Designing a minibinder against a four-helix bundle copper-binding protein

The surface that the binder covered was a helical face rich in cysteine, alanine and leucine, interspersed with charged side chains. It belonged to a four-helix bundle copper-binding protein from Actinomycetota, possibly one domain of a longer chain.

Target: MKEECADACLSEENVAELVKCVRTNLDCADICDTTGRVLSRHTGYDANLTRATLEACAAACKACGDACAEHAGMHEHCRVCAEACRRCEEACRELINALG

Starting binder, 80 residues: MSEEEKKAFINLLGIIFYVSAMLKSFAAEERGEPPPSPEEFEELEEKVENGEMSVEEMIEYLHEKLGMDDEMAENFKALA

Predicted complex (target, then binder):
Amino acid sequence: MKEECADACLSEENVAELVKCVRTNLDCADICDTTGRVLSRHTGYDANLTRATLEACAAACKACGDACAEHAGMHEHCRVCAEACRRCEEACRELINALG
Amino acid sequence: MSEEEKKAFINLLGIIFYVSAMLKSFAAEERGEPPPSPEEFEELEEKVENGEMSVEEMIEYLHEKLGMDDEMAENFKALA
């Protein structure tokens, strides 16, 4: 009896946290896709716009990585996601520096 | 663009599409082809940096495996 109730309560809490994580992941994915699309058209042409776009992508990856890290203990894919987002943030900063 | 700037740009493109594909896979869709492991993707990145894999081959990989759309693939091939 208690085990069924505890399982149900944990499932509801896990579902709510997963929904929030999914939303954050989808937002970050959209920003990454938009960044790639912008870069495909304007590589090296407008340094101010390119830098601003990369800074926004780095910020989105940082926020997504932090959100994924909060759930890394429960889900292995959240740990992998957090590390990938950290790599992406670093790559954005390296490209900004390379563009001067 | 200098060759160093081109390499940094291609590296970022690979990471961006890998992250996007992985986040979408984790968030909703588990059907179809899963993204590669982080280790497998790092090997591809090294091959591009070393010249063992061309930029065009990497763009084809991103298009076929990681969901880069047709328009972006055409635009990036023009840069290569």

All structures and binding outcomes described here came from computation, and none was measured. Each candidate was made from, and compared with, the best design so far, called the template. Changes always refer to the binder.

1. p.Ile16Thr likely made the binder neither tighter nor looser than the template, and was not kept. In the first helix, threonine touched target Cys32 as isoleucine had. Binder Leu12 and Leu13 gained packing, while polar links to target Asp33 and Ser40 were lost, so the effects may have cancelled.

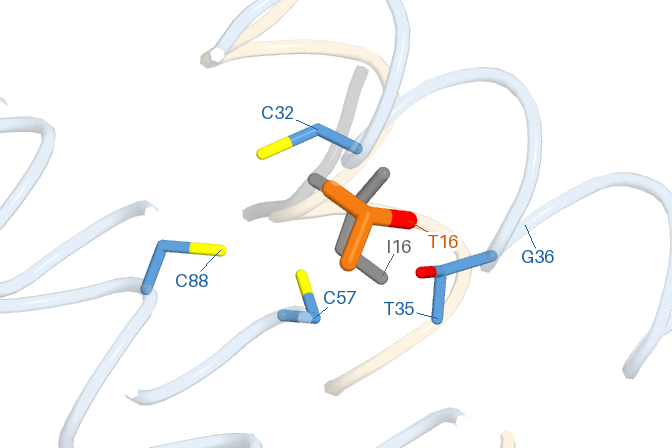
p.Ile16Thr near target Cys32, Thr35 and Cys88, with the old side chain gray, the new one orange and target residues blue. Here and below, any dashes link polar atoms that lie close in one sampled model; the discussion ignores those that don't recur across predictions.

2. For the p.Met72Gln/p.Phe76Asn candidate, the predicted strength of binding shrank. In the template's fourth helix, Met72 had rested against target Arg37 and Phe76 against target Ser40. The candidate could not be placed reliably on the target. Polar amides may have replaced these nonpolar surfaces poorly, but neither change was isolated.

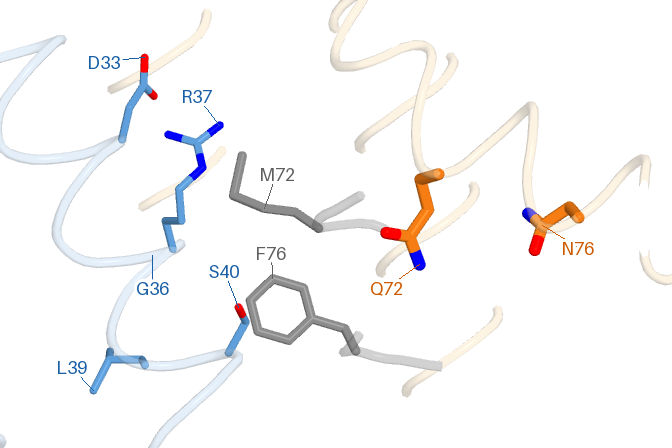
p.Met72Gln/p.Phe76Asn, laid onto the earlier design's pose, near target Arg37, Leu39 and Ser40.

3. The computed verdict on p.Phe9Lys/p.Leu23Ala/p.Phe26Leu was reduced binding. Along the first helix, Phe9 had met target Leu39 and Leu95, Leu23 had nestled among target Asn25, Cys28, Ala29, Cys64 and Cys81, and Phe26 had touched target His77 and Cys81. No dependable arrangement emerged, plausibly because so much hydrophobic packing was disturbed at once.

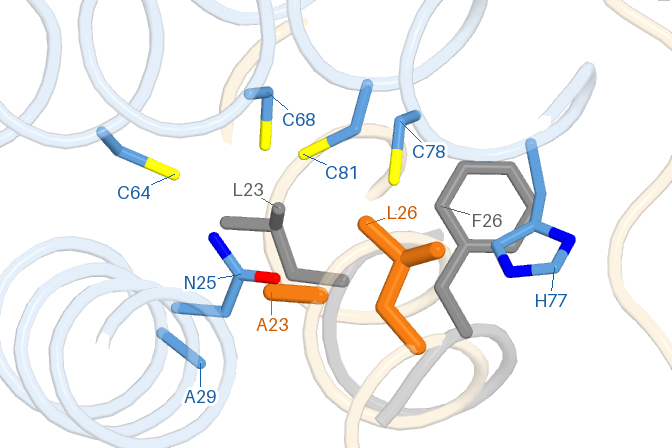
p.Leu23Ala/p.Phe26Leu near target Asn25, Cys64, His77 and Cys81.

4. The p.Ile16Phe/p.Phe26Tyr/p.Phe76Asn candidate looked, in the model, like a worse binder than the template. The original residues had contacted target Cys32, the His77 and Cys81 pair, and Ser40, respectively. Crowding by larger side chains or loss of the ring at 76 could have been responsible, but the candidate's position was too uncertain to tell.

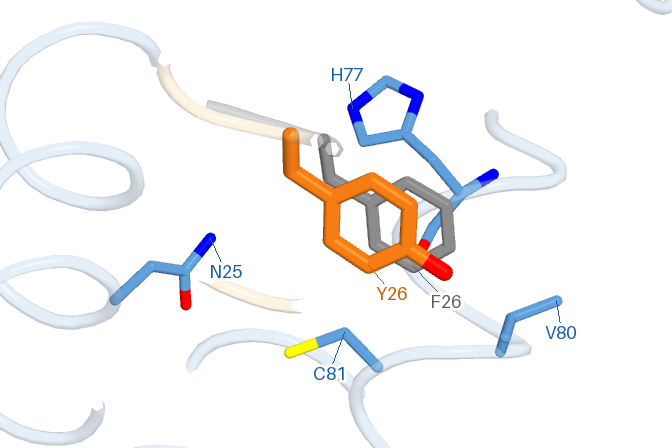
p.Phe26Tyr near target Asn25, His77, Val80 and Cys81.

5. Predicted affinity after p.Glu5Met/p.Phe9Gln/p.Val19Thr was unchanged, and the template stayed. In the first helix, Met5 added target Leu99 to the Ala98 contact, and Thr19 added target Cys88 to the Ala84 contact. Gln9 traded packing on target Leu39 and Leu95 for a hydrogen bond to the Leu39 backbone. The ring at 9 thus seemed dispensable in this combination.

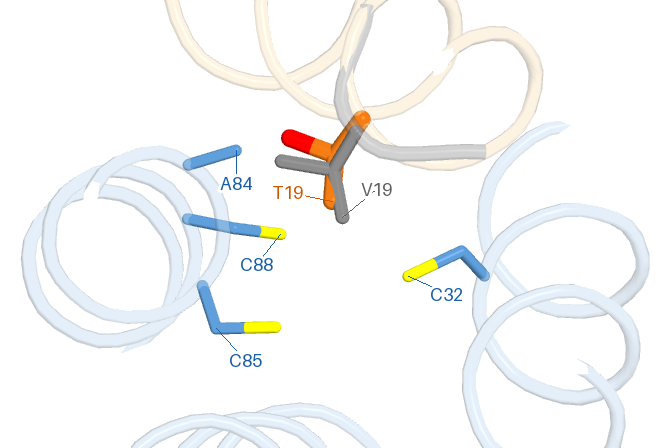
p.Val19Thr near target Cys32, Ala84, Cys85 and Cys88.

6. p.Leu13Phe/p.Phe76Arg likely made the binder looser than the template. Leu13, in the first helix, had only grazed target Gly36, while Phe76 had lain against target Ser40. No trustworthy complex was obtained. This was another setback involving Phe76, although the added bulk at 13 could equally have mattered.

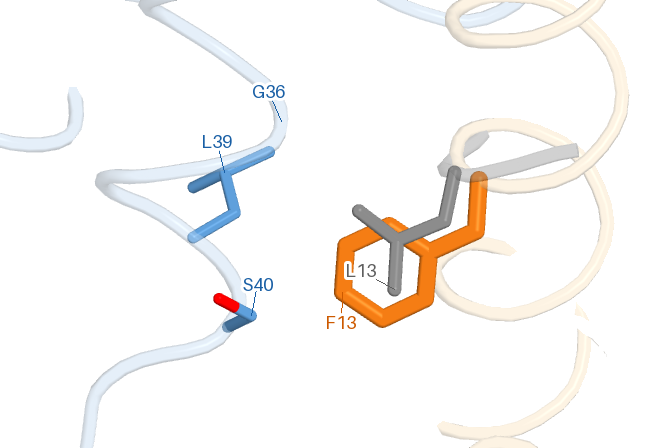
p.Leu13Phe near target Gly36, Leu39 and Ser40.

7. For the p.Met1Ile/p.Ile15Val/p.Asp69Thr candidate, modelled binding weakened, and its placement was uncertain. Binder Met1 had made no lasting contact, Ile15 in the first helix had packed against target Arg87 and Cys88, and the loop residue Asp69 had formed a salt bridge with target Arg37. Uncharged threonine could not reproduce that pairing, which offered one possible explanation.

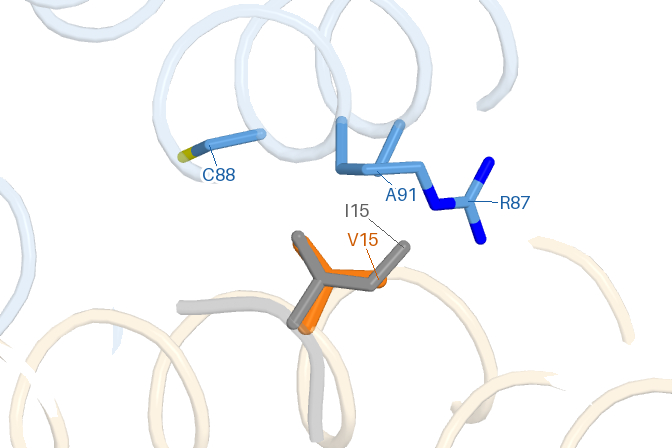
p.Ile15Val near target Arg87, Cys88 and Ala91.

8. The computed verdict on p.Ile15Val alone was unchanged binding, so it was not adopted. Valine preserved the contacts with target Arg87 and Cys88 and also touched Ala91. The previous candidate's loss therefore probably involved position 1, position 69 or the combination.

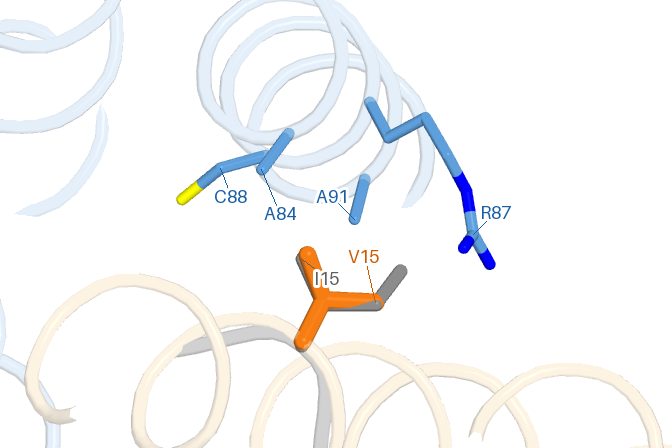
p.Ile15Val near target Ala84, Arg87, Cys88 and Ala91.

9. The p.Glu5His candidate was predicted to bind neither better nor worse than the template, which stayed. Near the start of the first helix, histidine still leaned on target Ala98 and added a hydrogen bond to its backbone. Such bonds often gain little at an interface's edge, where water competes for them.

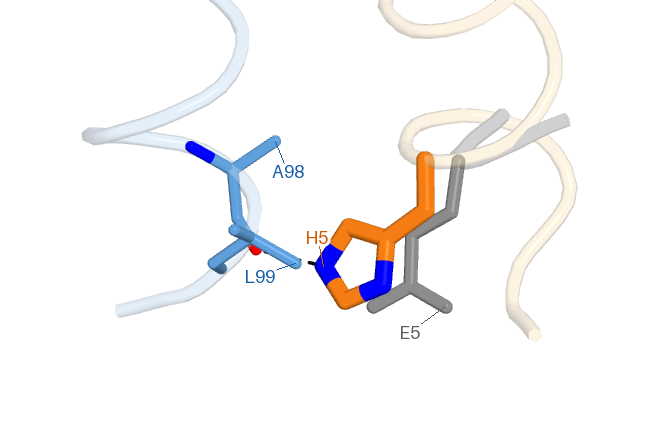
p.Glu5His near target Ala98 and Leu99.

10. Expected affinity after p.Ala27Gly/p.Pro38Glu/p.Met72Leu was reduced. Binder Ala27, ending the first helix, had touched target Val22 and Leu26; Pro38, in the second, had met target Val80; and Met72 had met target Arg37. The candidate found no convincing position. Glycine can loosen a helix and glutamate suits a valine neighbour poorly, but the causes could not be separated.

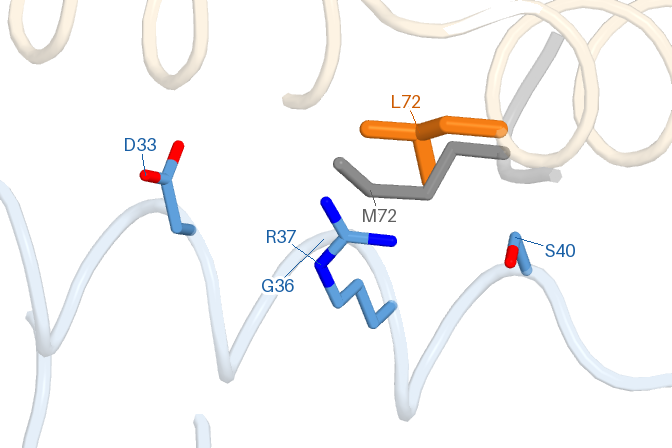
p.Met72Leu near target Gly36, Arg37 and Ser40.

11. p.Glu71Gln likely left the binder about as tight as the template, and was set aside. Glu71, in the fourth helix, had merely brushed target Arg41, and glutamine made no persistent contact. Binder Met22 gained packing on target Cys81. The charge at 71 apparently contributed little here.

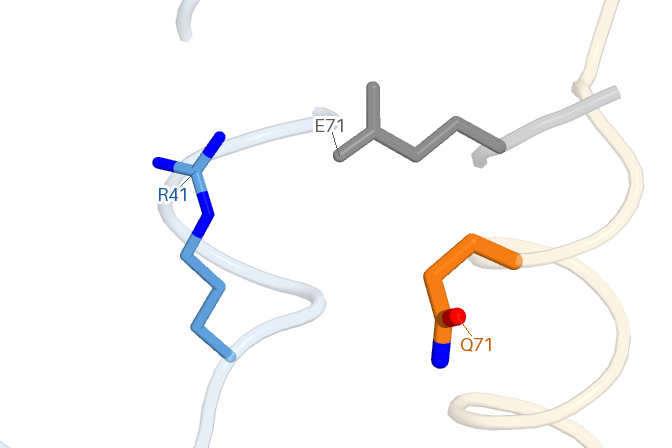
p.Glu71Gln near target Arg41.

12. For the p.Ala8Leu candidate, the predicted strength of binding persisted, and the template was retained. In the first helix, alanine had skimmed target Leu95, and leucine only skimmed target Glu94 and Ala98, while binder Pro38 picked up target Glu83. The extra hydrophobic bulk seemingly found nothing to fill.

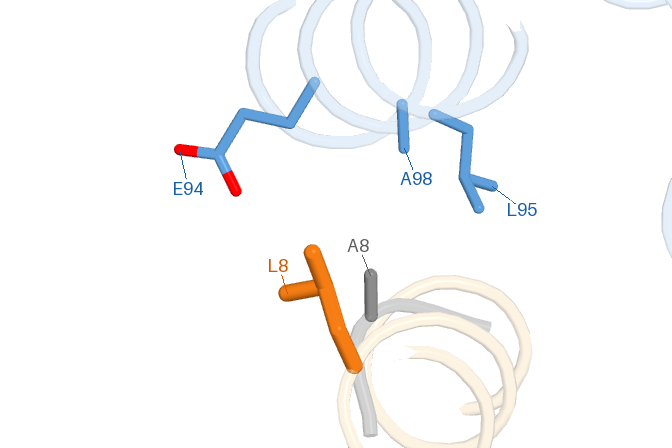
p.Ala8Leu near target Glu94, Leu95 and Ala98.

13. The computed verdict on p.Ile15Tyr was improved binding, and this candidate became the template. Tyrosine met target Arg87 and Cys88, as isoleucine had, but an aromatic ring offers a broader face to arginine. Binder Tyr18 gained target Ala84, Val19 gained target Cys85, and Glu42 formed a salt bridge with target Arg87, although Asn75 lost its hydrogen bond to target Ser40. The benefit may have come from better seating of the whole neighbourhood.

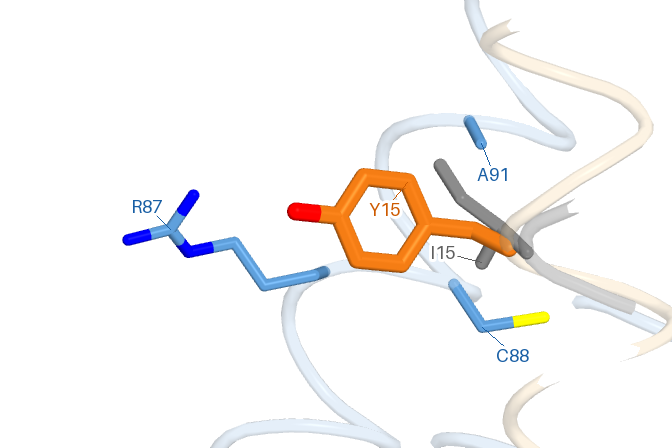
p.Ile15Tyr near target Arg87, Cys88 and Ala91.

14. The p.Ile16Thr candidate, built on the Tyr15 template, looked like a worse binder in the prediction. Isoleucine here reached target Cys32, Cys88 and Cys92, whereas the smaller, more polar threonine kept only Cys32. The same change had been neutral in the first candidate, suggesting that isoleucine now had more packing to lose.

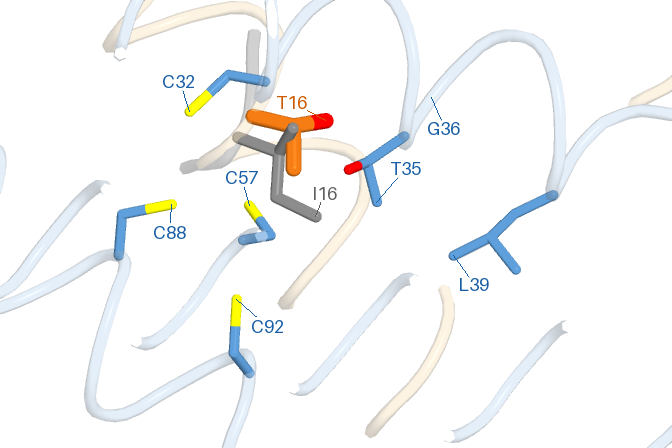
p.Ile16Thr near target Cys32, Cys88 and Cys92.

15. Predicted affinity after p.Glu29Gly/p.Gly32Ile/p.Leu79Gln was improved, and all three changes were carried forward. Binder loop positions 29 and 32 made no steady contact before or after. In the fourth helix, Leu79 had rested on target His42, whereas glutamine hydrogen-bonded to the backbone of target Ser40. Binder Glu5 also gained target Leu99, and Glu71 paired with target Arg37. The new hydrogen bond plausibly helped, but its share was not isolated.

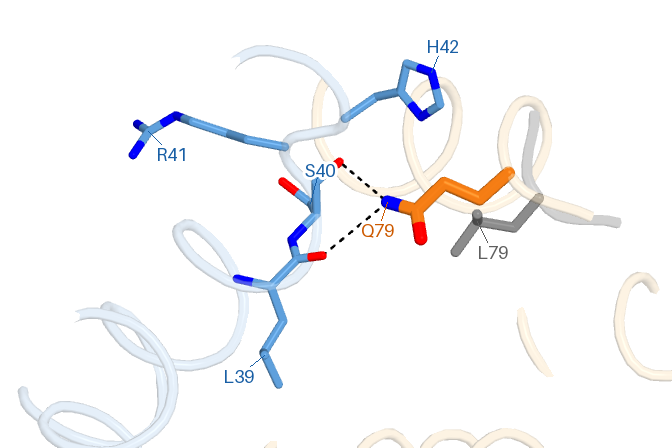
p.Leu79Gln near target Leu39, Ser40 and His42.

16. p.Met1Leu likely made the binder looser than the template. Neither residue at this terminus held onto the target. Binder Ala27 gained target Leu26, while the Glu5 contact with target Leu99 and the Glu71 salt bridge with target Arg37 disappeared. The contacts did not explain how so remote a change acted.

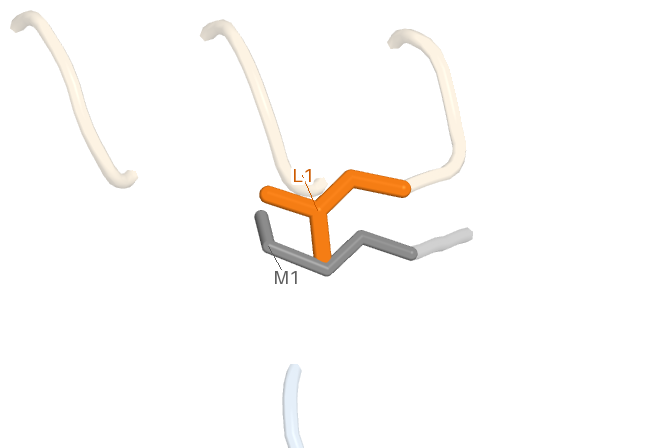
p.Met1Leu, with no target residue close enough to be drawn.

17. For the p.Phe17Leu/p.Phe26Ala candidate, the predicted strength of binding shrank sharply. In the first helix, Phe17 had covered target Gly36 and Phe26 had met target His77. Leu17 only grazed target Cys32, Asp33 and Gly36, and Ala26 scarcely reached target Cys81. Despite some gains elsewhere, binder Glu5 and Ala8 lost their packing near the target's C terminus. Removing both rings probably left the helix poorly supported.

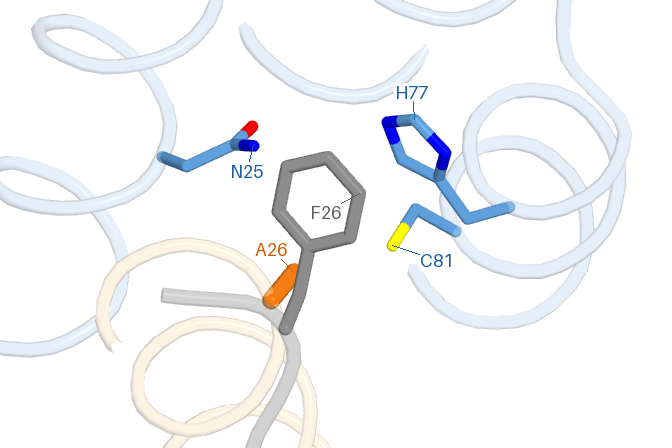
p.Phe26Ala near target Asn25, His77 and Cys81.

18. The computed verdict on p.Asn11Arg/p.Phe26Met was improved binding, and this candidate became the template. In the first helix, Asn11 had brushed target Ala91 and Glu94, and arginine brushed only Glu94. Methionine kept phenylalanine's contact with target His77 and added Cys81, while binder Glu71 lost its salt bridge. A flexible nonpolar chain may have fitted better at 26, though the added positive charge near target Glu94 could also have contributed.

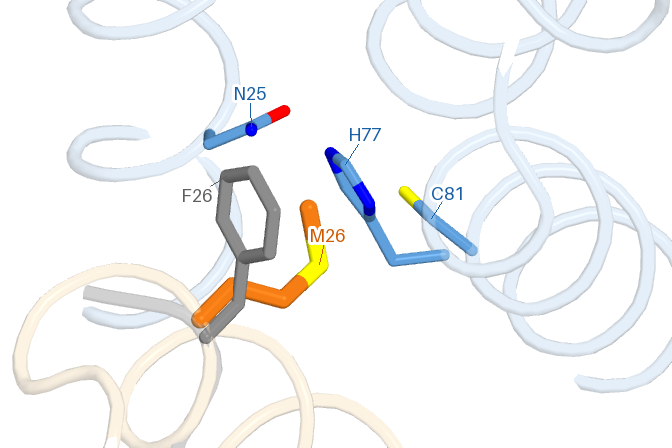
p.Phe26Met near target Asn25, His77 and Cys81.

19. The p.Ile16Thr/p.Met72Asp candidate looked like a worse binder than the template in the model. Thr16 retained isoleucine's contacts with target Cys32 and Thr35. Asp72 formed a salt bridge with target Arg37 and kept Ser40, but lost methionine's contact with Gly36. Some packing was gained elsewhere, yet binder Ser20 lost its hydrogen bond to target Asp33, and Asn75 and Phe76 lost packing on target Ser40 and Leu39, respectively. The new charge pair apparently could not offset these losses.

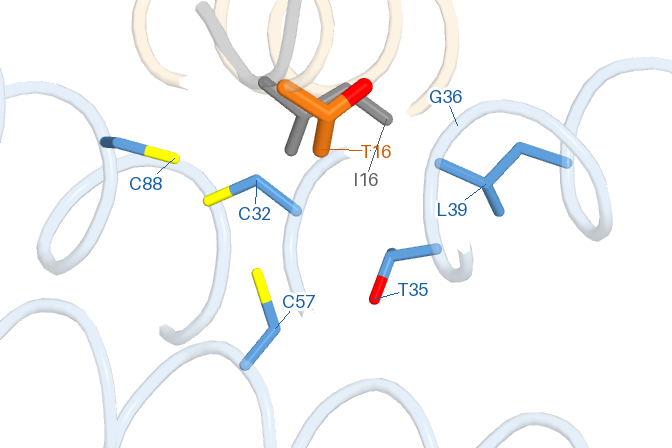
p.Ile16Thr near target Cys32, Thr35 and Cys88.

The best design overall was candidate 18, carrying p.Asn11Arg/p.Ile15Tyr/p.Phe26Met/p.Glu29Gly/p.Gly32Ile/p.Leu79Gln. It was predicted to bind far better than the starting design, with a confidently modelled interface.

Final binder: MSEEEKKAFIRLLGYIFYVSAMLKSMAAGERIEPPPSPEEFEELEEKVENGEMSVEEMIEYLHEKLGMDDEMAENFKAQA

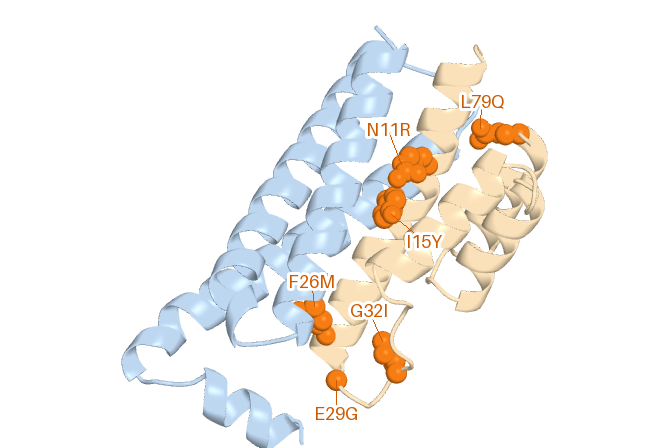
The whole final complex, with the target pale blue, the binder pale orange and side chains that differ from the start as orange spheres.

The predictions favored a first helix that laid nonpolar side chains along the target's cysteine-rich face: binder Leu12 at target Ala91, Cys92 and Leu95, Ile16 and Val19 around target Cys32, and Met22 and Leu23 across target Val80, Cys81, Cys28 and Cys64. They also favored Tyr15 against target Arg87 and Cys88, the only improvement traced to a single change. The best design kept a ring at 17 over target Gly36 and had methionine at 26 beside target His77.

Around this core, the favored design paired binder Ser20 and Lys24 with target Asp33, Glu42 with target Arg87, and Asp69 with target Arg37. Its fourth helix set nonpolar Met72 and Phe76 around target Ser40, with the amide of Gln79 hydrogen-bonding to target Ser40 and His42.

The predictions argued against threonine at 16 once Tyr15 was present, against shrinking 17 and 26 together, and against replacing Met1. Every candidate that replaced Met72 or Phe76 also fared worse, though always with other changes alongside. Changes tried at 5, 8 and 71 offered no predicted gain.